# Design review: a minibinder for the strand edge of an actinomycete cupin

The surface this binder covers is a β-strand edge with its neighbouring strands and loops, a mix of exposed backbone, hydrophobic side chains and scattered charges. It belongs to a cupin domain-containing protein from Actinomycetes, and the binder is a 64-residue miniprotein. Every structure and binding effect described here is a computed prediction, not a measurement.

Target sequence: MIERWQLWMGETHVAPQAVSSNHHHGESETAISVRSGHPEFVFHDGDREVRIATAPGDYVFVPPYLPHREENPDPTAPAEVVIARSTQEAIVVNLPGLYPL

Starting binder: GSNEIYTVRKKTPDGRIIEVEVYSETMAVVLEAMLEDMFRRYPDKIINLFKNRNGAFTVSFDDQ

Computed backbone of the complex, before any changes:
């Protein structure tokens, strides 16, 4: 039964050369639509870091609890993304790395 | 439920099936709309799905 929908949406400006913390979003799911720029998303699959480069029009999905970070490696161009999350609260759990040791 | 999985299944313009799993009905609705918009905007592009084994994925496009 669905008595109530929970959704948060927003736009994020990612400055040139920005690197986010390593983090996850708890139980929140995140869908990302790349509006402009070429942001990169970094995960760890248990064996190695996996880096996903994006372009305008790409979509990225990050499931609950998955450690990751965002980067914009472009030296001058910002990136703009639209994000949707399946919770109203902004959940950010900062981590020392992408692979829990 | 806390362990429910919702499957989004969409046919690309070039006839392939994208099938991905999300964890809420709300996100399934959002993702379905995003894919439909992408397919409508880019009917002549090759649509690629990349999945991590941990459930993250990217839907992207290339020239044909």
């Amino acid at each position: 039964m669905i008595e109530r929908w929970q959704l948060w949406m927003g736009e994020t400006h990612v400055a040139p050369q920005a690197v986010s913390s390593n983090h996850h979003h708890g139980e929140s799911e995140t869908a990302i639509s790349v509006r402009s720029g070429h942001p990169e998303f970094v995960f760890h699959d248990g064996d190695r870091e996996v880096r996903i480069a994006t372009a305008p029009g790409d979509y990225v999905f990050v499931p609950p609890y998955l450690p990751h970070r965002e980067e914009n490696p472009d030296p001058t161009a910002p990136a703009e993304v639209v994000i949707a999350r399946s919770t109203q609260e902004a959940i950010v759990v900062n981590l020392p790395g992408l692979y829990p040791l | 439920g806390s362990n429910e999985i919702y499957t989004v299944r969409k046919k690309t313009p070039d006839g392939r099936i994208i099938e991905v799993e999300v964890y809420s009905e709300t996100m399934a609705v959002v993702l379905e709309a995003m894919l439909e918009d992408m397919f409508r905007r880019y009917p002549d592009k090759i649509i690629n799905l990349f999945k991590n084994r941990n459930g993250a994925f990217t839907v992207s496009f290339d020239d044909q």

In the starting model, binder strand 4 pairs with the target's backbone at Tyr59 and Phe61. The binder's helix reaches target Trp5, Leu7, Ala31 and Tyr59. The loop before that helix meets target Glu29, while the hairpin formed by strands 3 and 4 approaches target Phe43 and Asp47. Each trial makes its replacements in the working design, the best so far, and is judged against it.

## The hairpin beside target Phe43

The A56G variant is one to drop, as it is predicted to bind the target worse. Binder Ala56, in strand 4, rests against target Phe43, and with glycine there the binder has no reliable placement. Glycine removes a methyl group and loosens the backbone, so the cost may come from lost packing, a less stable strand, or both.

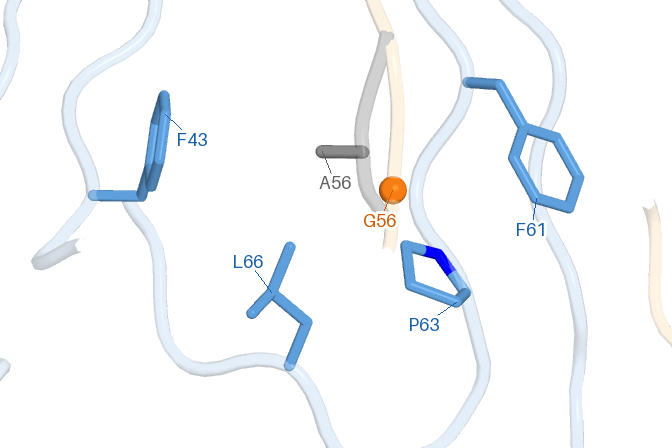
A56G with target Phe43, Phe61, Pro63 and Leu66, showing the old side chain in gray, the new one in orange and target residues in blue. Throughout, dashed lines are the polar contacts of just the one model drawn; only those that persist from model to model count as bonds in the text.

Summary for N52D: a predicted setback. Binder Asn52, in strand 3, only grazes target Phe43 and Val50, and the aspartate variant yields no trustworthy complex. The two side chains are nearly the same size, which suggests that a negative charge is unwelcome beside this nonpolar patch.

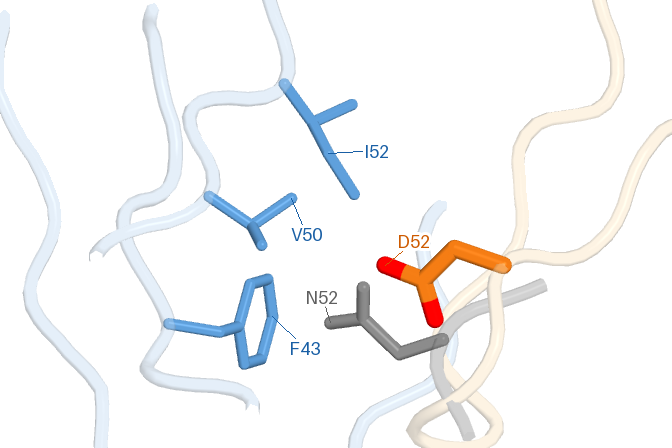
N52D beside target Phe43, Val50 and Ile52.

## The loop at target Glu29

When it comes to Y23K, predicted binding gets worse. Binder Tyr23, in the loop before the helix, makes a backbone hydrogen bond to target Glu29 and lies against that residue, Phe61, Pro63 and Pro64. With lysine, the binder's position becomes uncertain. A positive charge might seem suited to the glutamate, but it apparently does not make up for a flat ring resting on prolines.

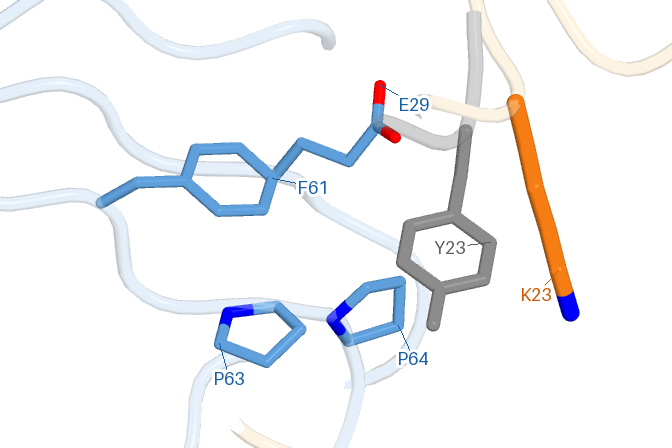
Y23K among target Glu29, Phe61, Pro63 and Pro64.

The Y23S variant is also dropped, with weaker computed binding. It too lacks a dependable bound structure, so serine's contacts cannot be read. So short a side chain probably cannot cover the surface the tyrosine spans, and the starting sequence remains the working design.

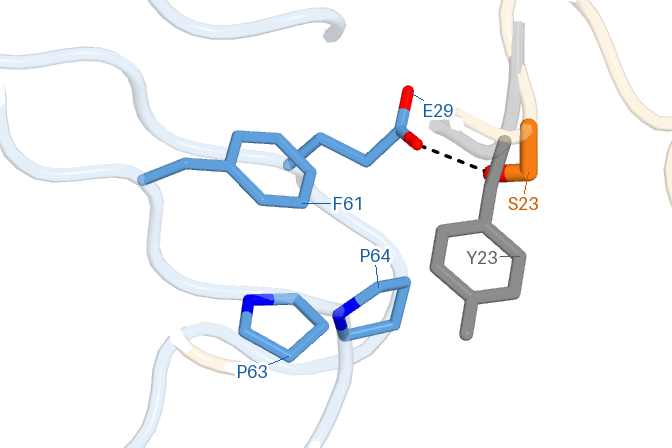
Y23S among target Glu29, Phe61, Pro63 and Pro64.

## Binder strands 3 and 4

Summary for N52Y: a large predicted improvement, carried into the working design. Where binder Asn52 only brushes target Phe43 and Val50, tyrosine settles against both and extends to Ile52. Binder Asn54 also gains contact with target Phe43. The likely reason is that a broad aromatic ring buries a hydrophobic patch that the small, polar asparagine and aspartate are poorly suited to cover.

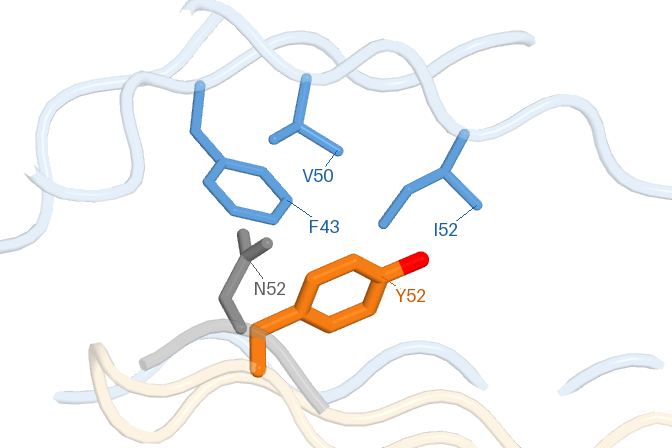
N52Y beside target Phe43, Val50 and Ile52.

With F61P, modelled binding gets far worse. In the working design, binder Phe61, in strand 4, touches target Gly57 and Tyr59 and makes a backbone hydrogen bond to Asp58. The proline variant cannot be placed with confidence. Proline has no amide hydrogen and restricts the backbone, so it plausibly disrupts the strand pairing as well as removing the aromatic ring.

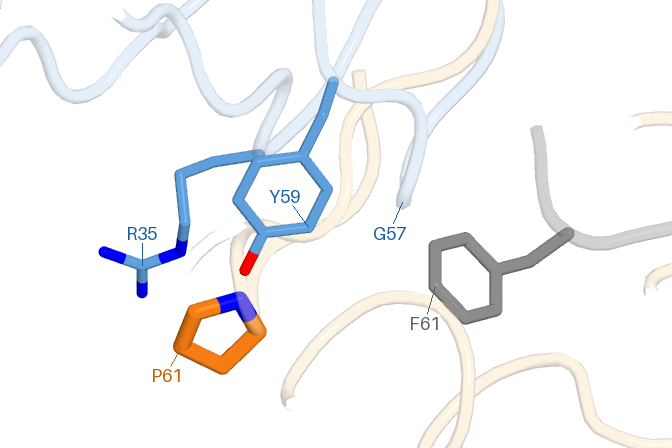
F61P laid onto the earlier design's pose, with target Arg35, Gly57 and Tyr59.

The F50R variant is a keeper, expected to bind the target better. Neither phenylalanine nor arginine at this strand 3 position stays in contact with the target, although binder Ser60 now meets target Asp58. The contacts do not clearly explain the gain. Trading a hydrophobic group for a charged one may act indirectly, through the binder's fold or overall charge.

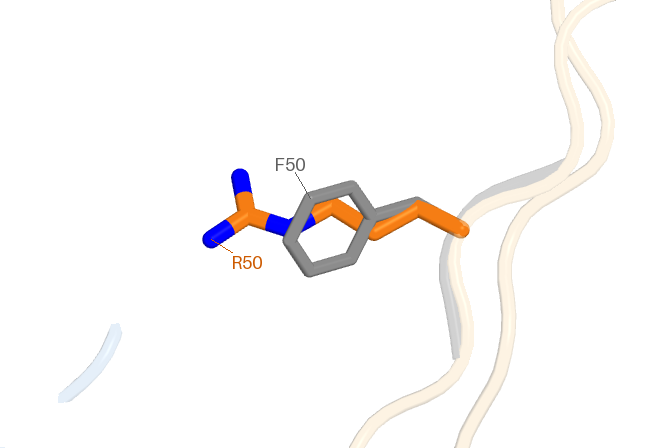
F50R, with no target residue close enough to be drawn.

## The helix near target Trp5

Summary for T26A: a neutral change in predicted binding, so threonine stays. Binder Thr26 touches target Trp5 and Leu7, whereas alanine reaches only Trp5, and binder Met27 loses its contact with target Ser86. The lost contacts appear to contribute little.

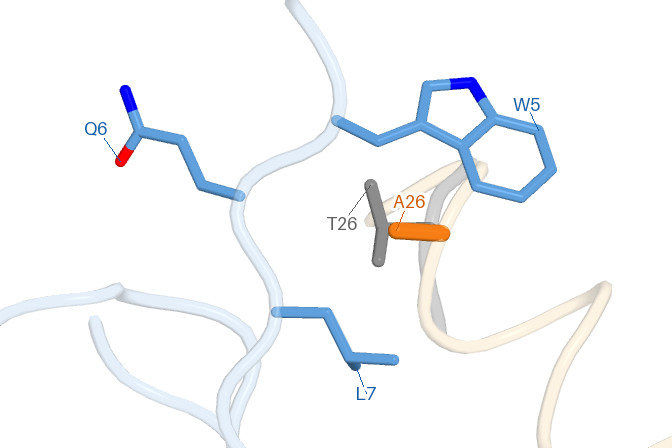
T26A beside target Trp5, Gln6 and Leu7.

As for V29I, computed binding stays where it was, and valine is retained. Binder Val29 only skims target Trp5, and isoleucine makes no lasting target contact despite its extra carbon. This helix position seems too peripheral for so modest a replacement to matter.

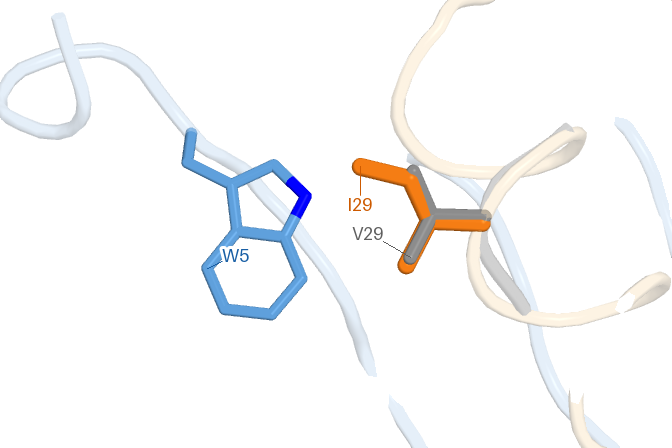
V29I near target Trp5.

## Around target Pro63 and along strand 4

The G55F variant is set aside, since it is predicted to bind worse. Binder Gly55, at the start of strand 4, makes only glancing contact with target Phe61 and Pro63, and phenylalanine does no more. The contacts leave the loss unexplained. One possibility is that the adjoining turn needs a backbone shape that glycine adopts more easily.

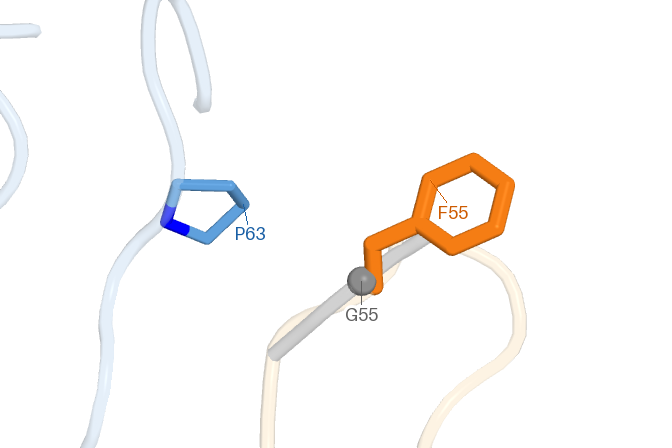
G55F near target Pro63.

Summary for Y23R with F61L: a predicted improvement, and both replacements join the working design. Binder Arg23 keeps the backbone hydrogen bond and packing with target Glu29 but gives up the tyrosine's contacts with Phe61, Pro63 and Pro64. No salt bridge appears. Binder Phe61, which by this stage touches only target Gly57, gives way to a leucine that keeps that contact and restores the backbone hydrogen bond to Asp58. Elsewhere, binder Met27 gains target Thr30, and binder Ser60 loses target Asp58.

Neither replacement is tested alone, so neither can take the credit. The pair does show that the tyrosine ring is dispensable in this background, so its removal may not be the whole explanation for the lysine and serine results.

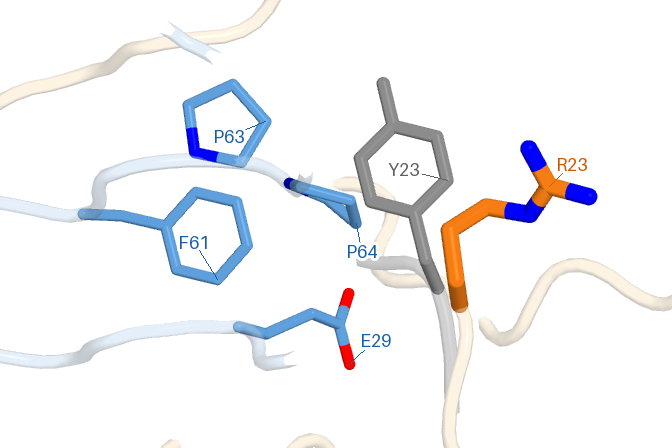
Y23R among target Glu29, Phe61, Pro63 and Pro64.

## Target Tyr59, Phe61 and the adjoining sheet

When it comes to M34V, expected binding gets worse. From the helix, binder Met34 lies against target Ala31 and Tyr59 and has a backbone hydrogen bond to the tyrosine. Valine keeps only the packing with Tyr59. The surroundings shift too: binder Leu31 and Phe57 meet target Tyr59 as binder Met38 leaves it, binder Arg23 gains target Pro64, and binder Met27 loses target Thr30. A short, β-branched side chain probably lacks methionine's reach and suits the helix less well.

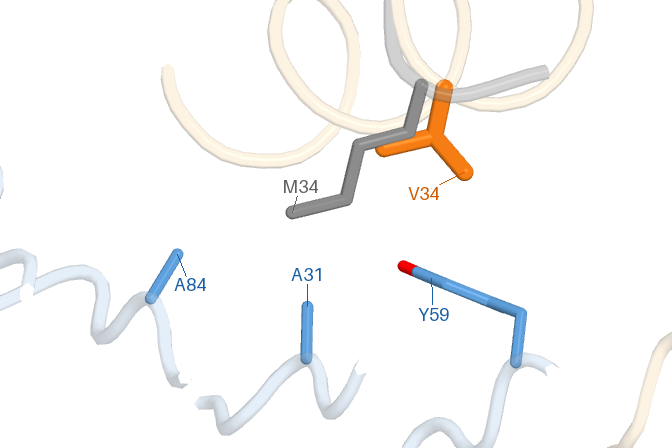
M34V beside target Ala31, Tyr59 and Ala84.

The variant combining Y52N and V59I is dropped, with weaker predicted binding. Back at asparagine, binder position 52 holds target Phe43 but loses Val50 and Ile52. Binder Ile59 preserves the valine's main-chain hydrogen bond with target Tyr59. Binder Thr58 loses target Val60, while binder Arg23 gains target Pro64 and binder Asn54 hydrogen bonds to the backbone of target His44. Given the earlier result for N52Y alone, losing the ring is the likely cause, though the effect of V59I cannot be separated.

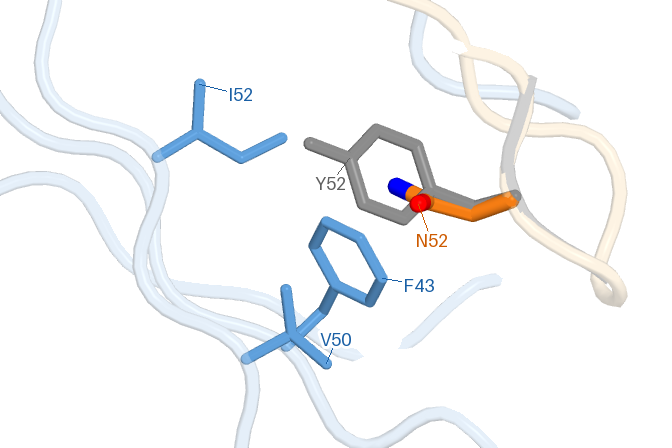
Y52N beside target Phe43, Val50 and Ile52.

## The target's N-terminal segment

Summary for E25L: a neutral change in modelled binding, which is not carried forward. Binder Glu25, at the start of the helix, touches target Ile2 in the working design. Leucine touches Trp5 instead, and binder Met27 loses target Thr30. The more hydrophobic side chain seems merely to exchange one peripheral contact for another.

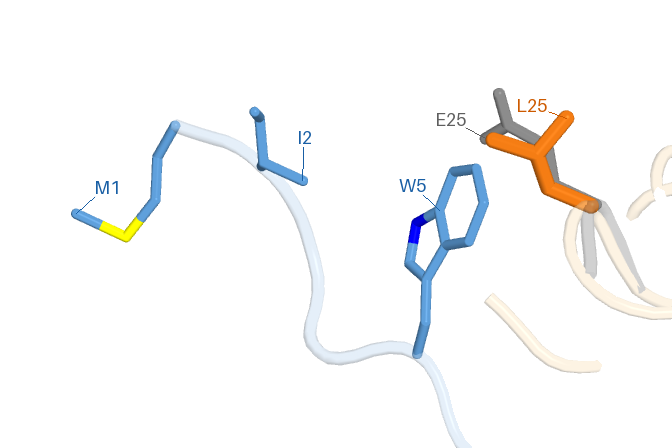
E25L near target Met1, Ile2 and Trp5.

## The paired strand and its charged flanks

With F57D, predicted binding gets far worse. Binder Phe57 pairs its backbone with target Phe61 and also presses against that residue, while the aspartate variant has no credible bound arrangement. Aspartate is a poor strand former and would put a charge against an aromatic surface, so it may undermine pairing and packing together.

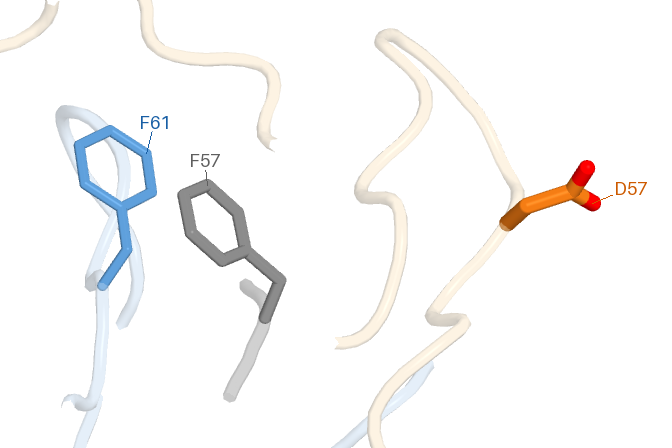
F57D laid onto the earlier design's pose, with target Phe61.

The variant with R23D and R41L shows no gain and no loss in computed binding, and the working design stands. Binder Asp23 keeps the backbone hydrogen bond and packing with target Glu29 but brings a like charge close to it. In the helix, binder Arg41 sits near the similarly charged target Arg35, and leucine removes that pairing without forming a stable contact. Binder Met27 again loses target Thr30. One repulsion may offset the relief of another, or neither may matter much.

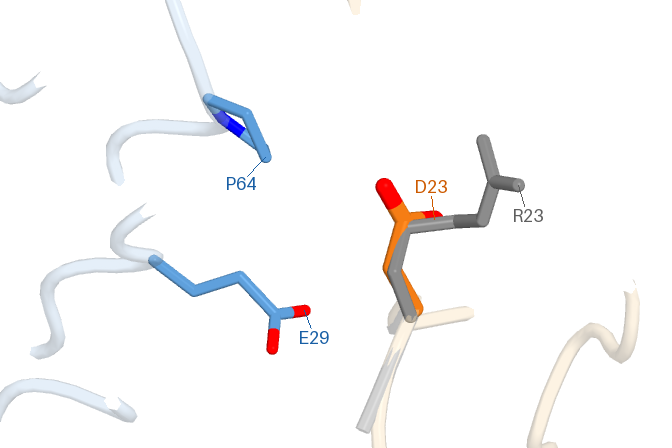
R23D beside target Glu29 and Pro64.

## The whole interface

The best design carries Y23R, F50R, N52Y and F61L. It is predicted to bind far better than the start, and its interface is modelled with confidence.

Final binder: GSNEIYTVRKKTPDGRIIEVEVRSETMAVVLEAMLEDMFRRYPDKIINLRKYRNGAFTVSLDDQ

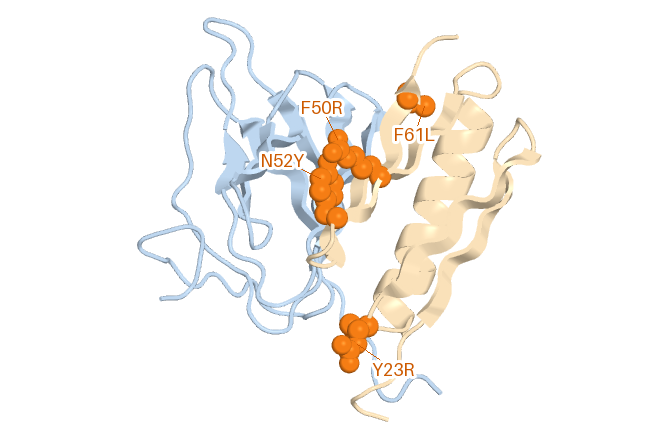
The whole final complex, with the target in pale blue, the binder in pale orange and side chains that differ from the start as orange spheres.

The predictions favor a binder that pairs a strand with the target's edge and covers the hydrophobic surface on either side. Binder Phe57 and Val59 supply the backbone pairing with target Phe61 and Tyr59, and binder position 61 continues it to target Asp58, accommodating leucine or phenylalanine. The clearest gain comes from an aromatic ring at binder position 52, spanning target Phe43, Val50 and Ile52. On the helix, a long, flexible nonpolar side chain at position 34 is favored for reaching target Ala31 and Tyr59. Binder Met27 also packs broadly, although no trial replaces it.

At binder position 23, tyrosine, arginine and aspartate all hold the backbone hydrogen bond to target Glu29, the latter two tested only alongside other replacements. The models prefer alanine to glycine at 56, glycine to phenylalanine at 55, and arginine to phenylalanine at 50, while the replacements tried at 25, 26 and 29 make little difference. They argue against aspartate at 52 or 57, proline at 61, valine at 34, and lysine or serine as lone replacements at 23.